Researcher: The target is the bacterial BrnT family toxin: MRYERDEDKRLANLEKHGLDLADADLVYEHQQKLTVPCKTTHEERWQDFAEVDGILAVLTCVYTRRNDTVRFISFRYASRKERKVYYGADR

The starting nanobody, numbered sequentially, is: QVQLQESGGGLVQPGGSLRLSCAASGSDFSIYVFGWYRQAPGKQRELVAAIYILGTTNYADSVKGRFTISRDNAKNTVYLQMNSLKPEDTAVYYCTAKNQLTGDEYWGQGTQVTVSS

Predicted starting complex, target first:
């Protein structure tokens, strides 16, 4: 599995959310993650949620898949509503 | 709420080293981006180094290769290791913390670093 990201998006994500897209695989590879599809008109996107132990928070990433490649688009803390969904879901 | 207290400043000869410490208290340390800024007399304050939530770092070009920012989450402390110091590094150094959930930004009182013969 290869991981990709846009450098401009990586820098924007650092500025906006304080998190590096290069670390989004911590959520993507998490064994207890919750995955939901995202609506889009251009390509399928997915959103994963996981509680990352070192952070003690629910984190979420948005990505696309092309062949064997995962391209991360965003990486941030889950909102209050998203945390409620995460803790209420079976995974 | 985060309270920041810098320490480790002082007088050092050119080529010397100092390690600044920033003790953070009062909040969950893991949700903050930390930084060090400096301000020399008569100059604008400038970013020296930042450390992001999962460990990515960023440095001003003038300090790359000489300064290293790090964080110890167990001790709620951020460090700035300053090597190969030059007279132009003379400034008051400020520790900063930005809460990524609220956008609130906190500053320490500053610690003086003087590099002189």
């Amino acid at each position: 599995m290869r991981y990709e990201r846009d450098e401009d998006k990586r820098l924007a994500n650092l500025e906006k959310h304080g998190l590096d897209l290069a670390d989004a695989d911590l959520v993507y590879e998490h064994q207890q993650k919750l995955t939901v599809p995202c609506k889009t008109t251009h390509e399928e996107r997915w959103q994963d949620f996981a509680e990352v132990d070192g952070i003690l928070a629910v984190l979420t990433c948005v990505y696309t898949r092309r062949n064997d490649t995962v391209r991360f688009i965003s990486f941030r803390y889950a909102s209050r509503k998203e945390r409620k969904v995460y803790y209420g879901a079976d995974r | 709420q985060v309270q920041l207290q810098e320490s480790g400043g002082g007088l050092v000869q050119p080529g010397g080293s100092l390690r600044l410490s920033c003790a953070a208290s009062g909040s969950d340390f893991s949700i903050y981006v930390f930084g060090w800024y400096r301000q020399a007399p008569g100059k604008q304050r400038e970013l020296v180094a930042a450390i992001y939530i999962l460990g990515t770092t960023n440095y001003a070009d003038s300090v790359k290769g000489r300064f290293t920012i790090s964080r110890d989450n167990a001790k709620n402390t951020v460090y700035l290791q300053m090597n190969s110091l030059k007279p132009e590094d003379t400034a008051v150094y400020y520790c900063t913390a930005k809460n990524q959930l609220t956008g609130d930004e906190y500053w320490g009182q500053g610690t003086q670093v003087t590099v002189s013969s």

Where do they meet?

Modeller: The binder's CDR loops cover a target surface that includes Leu14 through Asp23, Ile55, Phe75 and Tyr77. All structures here, and all verdicts on whether binding rises, falls or holds, are computed rather than measured. Each trial alters the parent, the best design so far.

Researcher: Binder Thr56, in CDR2, touches target Leu14 and hydrogen-bonds to Asp20. What does tyrosine in its place do?

Modeller: It is predicted to destabilize the complex. No reliable pose emerges; the ring may be too bulky to place its hydroxyl where threonine does.

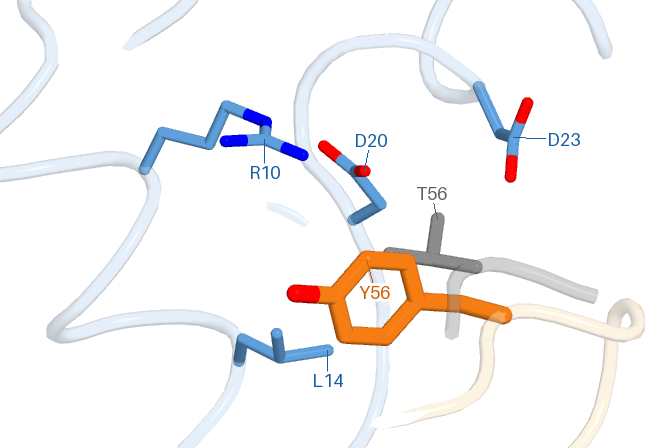
Tyrosine in place of Thr56 near target Leu14 and Asp20, with the old side chain gray, the new orange and target residues blue. Throughout, dashed lines are the polar contacts of just the one model drawn; only those that persist from model to model count as bonds in the text.

Researcher: And arginine in place of Ser30, in CDR1? Serine touches target Ile55, with hydrogen bonds to that residue's backbone and to Tyr77.

Modeller: Predicted binding is about unchanged, so the parent stays. Arginine trades those contacts for packing against target Leu56, perhaps an even exchange.

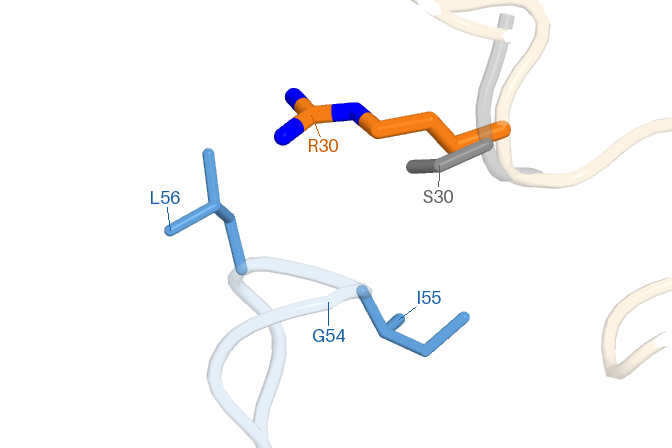
Arginine in place of Ser30, near target Ile55 and Leu56.

Researcher: In CDR3, Gln100 touches target His17 and Gly18, hydrogen-bonding to the glycine's backbone. What about arginine there?

Modeller: That is a poorer predicted binder, with no dependable pose. A positive charge may sit badly near target Lys16 and His17.

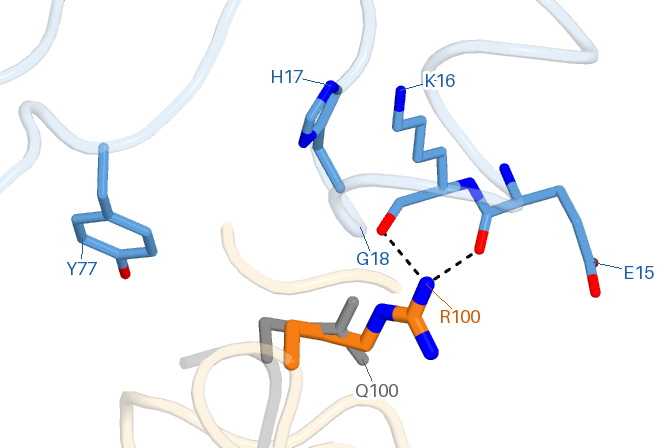
Arginine in place of Gln100, near target Lys16, His17 and Gly18.

Researcher: How about tryptophan in place of CDR2's Tyr52, which rests on target Leu14 and Gly18?

Modeller: It ranks worse, and its placement is uncertain. The double ring may not fit this surface as tyrosine does.

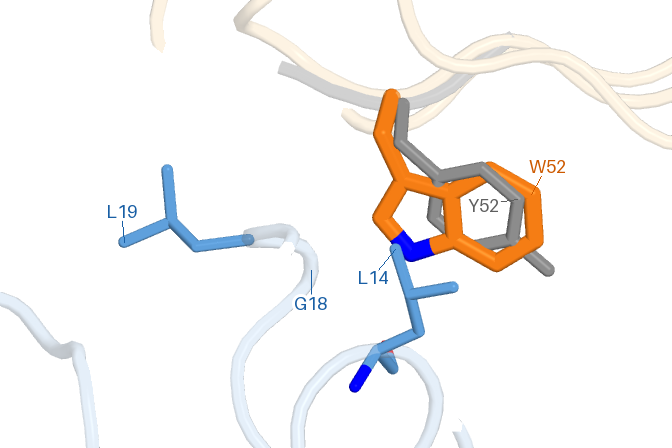
Tryptophan in place of Tyr52, laid onto the parent's pose near target Leu14 and Gly18.

Researcher: Suppose methionine takes the place of Thr56, against target Leu14 and Asp20.

Modeller: The variant underperforms in silico, without a trustworthy pose. Methionine cannot donate the hydrogen bond to Asp20, which probably matters.

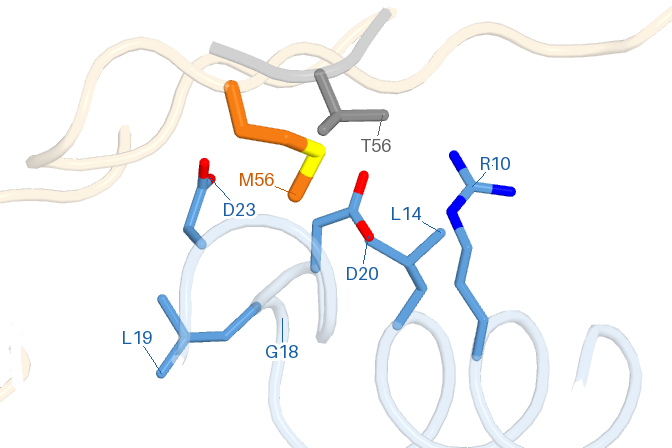
Methionine in place of Thr56, near target Leu14 and Asp20.

Researcher: CDR2's Ile53 touches target Gly18, Leu19 and Tyr77, with a backbone-to-backbone hydrogen bond to Gly18. What does arginine do there?

Modeller: It is predicted to bind more weakly. The pose is unresolved, but a charge plausibly suits these largely nonpolar neighbours poorly.

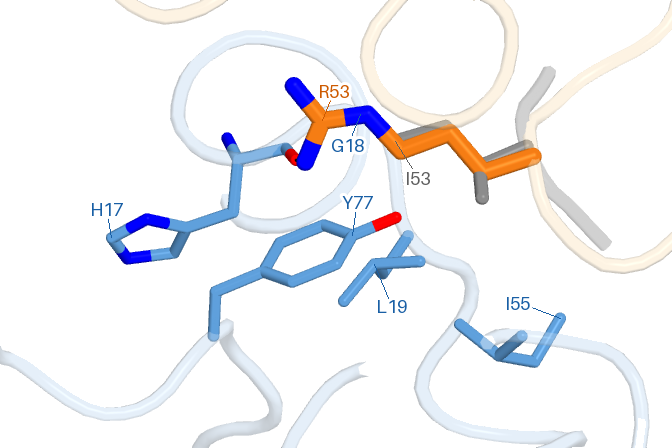
Arginine in place of Ile53, near target Gly18, Leu19 and Tyr77.

Researcher: And arginine in place of Thr56, beside target Leu14 and Asp20?

Modeller: It ranks worse, with no convincing pose, although arginine could in principle pair with aspartate. All the replacements here are longer than threonine, suggesting a need for something short.

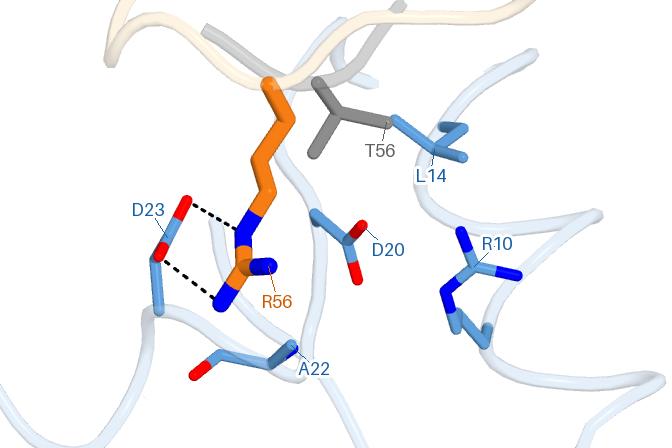
Arginine in place of Thr56, near target Arg10, Leu14 and Asp20.

Researcher: Leu54, in CDR2, lies against target Leu19, Asp23, Ile55 and Phe75. How does arginine fare in its place?

Modeller: This substitution is predicted to destabilize the complex and gives no settled pose. Despite Asp23, the patch is mostly hydrophobic, so burying a charge is probably costly.

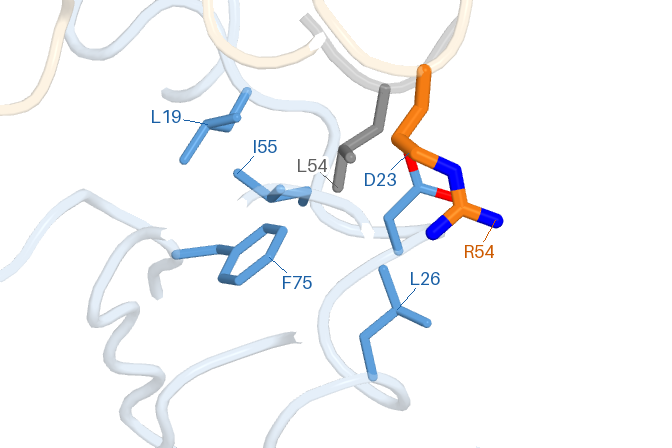
Arginine in place of Leu54, near target Leu19, Asp23, Ile55 and Phe75.

Researcher: What about tyrosine in place of Gln100, at target His17 and Gly18?

Modeller: It outperforms the parent in silico and replaces it. The ring spreads across target Lys16, His17, Gly18 and Tyr77, and binder Leu54 now reaches target Leu26. That wider packing seems to outweigh the losses: glutamine's hydrogen bond, binder Ile31's packing against target Tyr77, and binder Ile53's bond and contact with target Gly18.

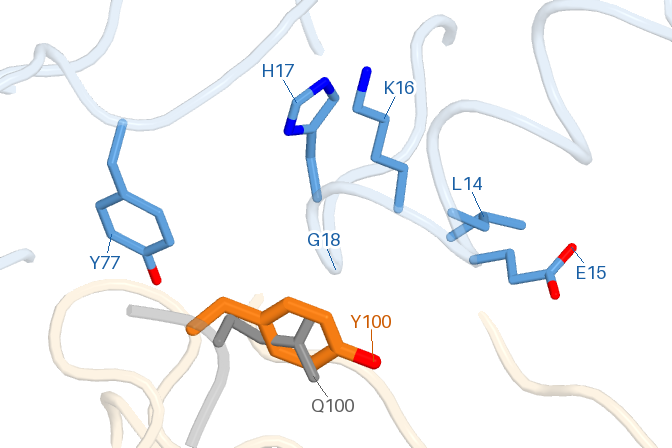
Tyrosine in place of Gln100, near target Lys16, His17, Gly18 and Tyr77.

Researcher: With Tyr100 covering target Lys16 to Gly18 and Tyr77, what does phenylalanine do in its place?

Modeller: It ranks far worse, with no reliable pose. Only a hydroxyl is removed, and it has no modelled hydrogen bond to the target, so the contacts leave this drop unexplained.

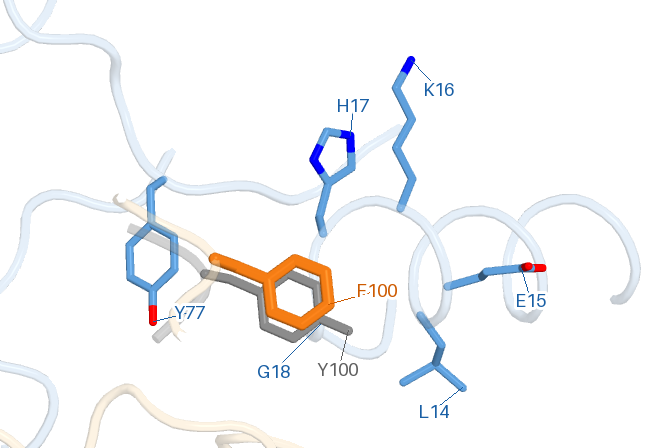
Phenylalanine in place of Tyr100, near target Lys16, His17, Gly18 and Tyr77.

Researcher: CDR1's Ile31 now only grazes target Tyr77. What about threonine there?

Modeller: That is a better predicted binder and becomes the parent. Threonine just brushes target Ile55 and Tyr77, which explains little; a smaller, polar residue may suit a partly exposed spot.

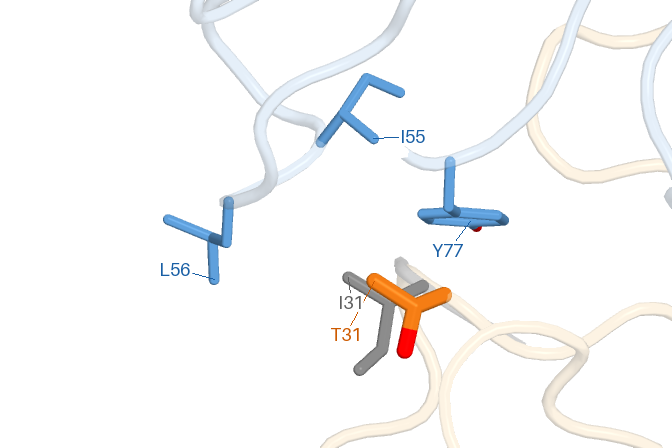
Threonine in place of Ile31, near target Ile55 and Tyr77.

Researcher: And histidine in place of Tyr52, on target Leu14 and Gly18?

Modeller: It is predicted to bind far more weakly, with no credible pose. Since both larger and smaller rings fare worse, tyrosine's particular size and shape probably matter.

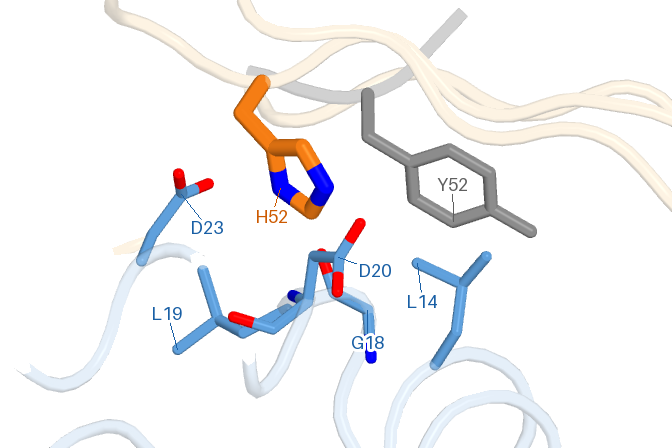
Histidine in place of Tyr52, near target Leu14 and Gly18.

Researcher: In this parent, Leu54 touches target Asp23, Leu26 and Ile55. What happens with phenylalanine in its place?

Modeller: It is predicted to stabilize the complex and is carried forward. The ring keeps those contacts and adds target Leu19, Val52, Leu59 and Phe75, apparently filling a hydrophobic pocket more completely.

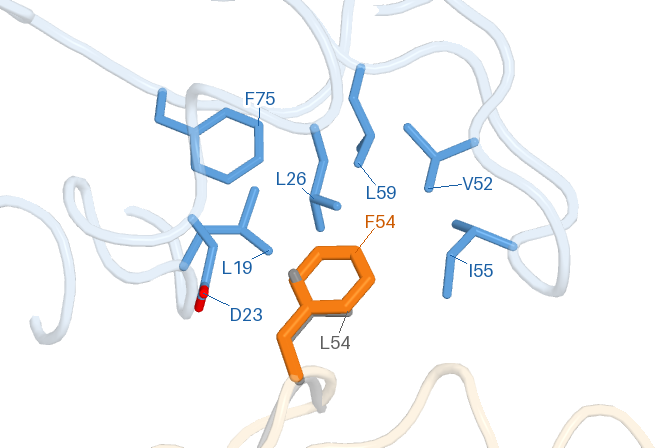
Phenylalanine in place of Leu54, among target Leu19, Leu26, Val52, Ile55, Leu59 and Phe75.

Researcher: What about glutamate in place of CDR3's Asp104, which makes no consistent target contact?

Modeller: It ranks about level, and the parent stays. Glutamate keeps the charge and likewise finds no lasting partner on the target.

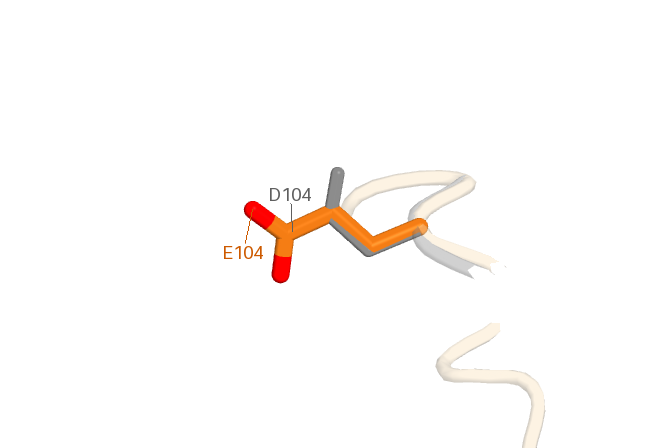
Glutamate in place of Asp104, with no target residue close enough to draw.

Researcher: Tyr100 still covers target Lys16 to Gly18 and Tyr77. How does phenylalanine in its place fare on this parent?

Modeller: Predicted binding holds about steady, and tyrosine is retained. Phenylalanine keeps target Lys16, His17 and Gly18 but loses Tyr77. The binder's Thr31 and Phe54, added since the earlier trial, may together make the hydroxyl dispensable.

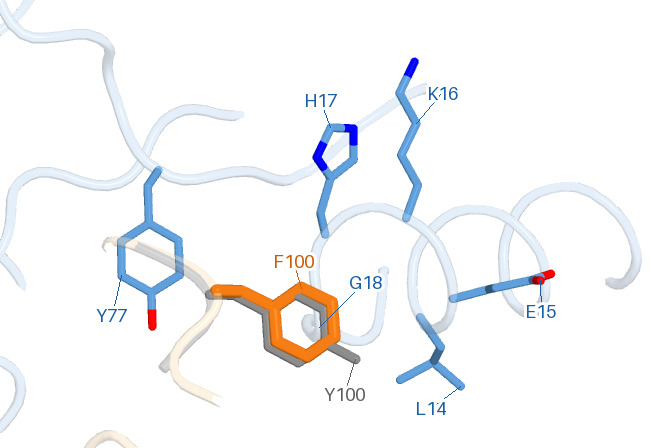
Phenylalanine in place of Tyr100, near target Lys16, His17, Gly18 and Tyr77.

Researcher: And aspartate in place of CDR3's Asn99, which has no regular contact with the target?

Modeller: It is predicted to bind more tightly and becomes the parent. Aspartate makes no steady contact either, but binder Asp28 gains packing against target Leu56, while binder Ser30 gains packing against target Ile55 and a hydrogen bond to Leu56's backbone. The effect seems indirect, perhaps through loop positioning.

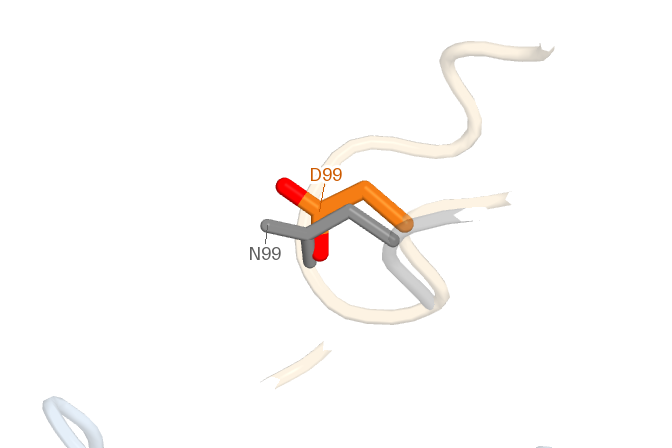
Aspartate in place of Asn99, with no target residue close enough to draw.

Researcher: Which design is best overall?

Modeller: The one carrying Thr31, Phe54, Asp99 and Tyr100. It ranks far better than the start, with a confidently predicted interface: QVQLQESGGGLVQPGGSLRLSCAASGSDFSTYVFGWYRQAPGKQRELVAAIYIFGTTNYADSVKGRFTISRDNAKNTVYLQMNSLKPEDTAVYYCTAKDYLTGDEYWGQGTQVTVSS

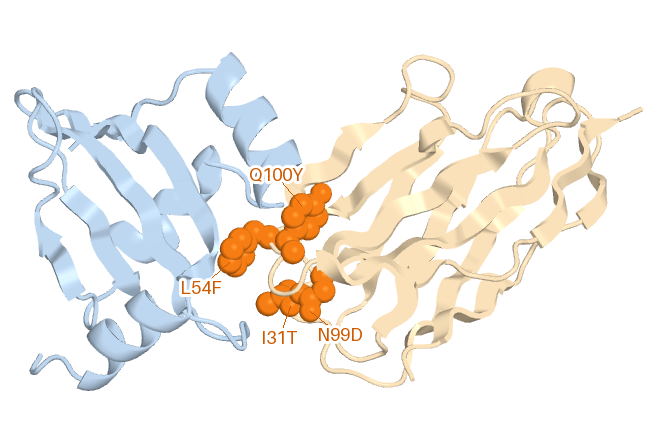
The final complex, with the target pale blue, the binder pale orange and side chains differing from the start as orange spheres.

Researcher: What does this target want from a binder?

Modeller: The predictions favor a CDR2 core: phenylalanine at 54 in the hydrophobic pocket, Tyr52 over target Leu14 and Gly18, nonpolar Ile53 against target Leu19, and short Thr56 hydrogen-bonding to target Asp20.

In CDR3, they favor an aromatic ring at 100 over target Lys16 to Gly18, with tyrosine the safer choice, and aspartate at 99, apparently acting indirectly. Binder Leu101 touches target Ala57 and Tyr77, though no trial varies it. In CDR1, Asp28 and Ser30 meet the target's Ile55–Leu56 loop, and threonine is preferred to isoleucine at 31.

They disfavor arginine at binder positions 53, 54 and 100, longer side chains at 56, and tryptophan or histidine at 52.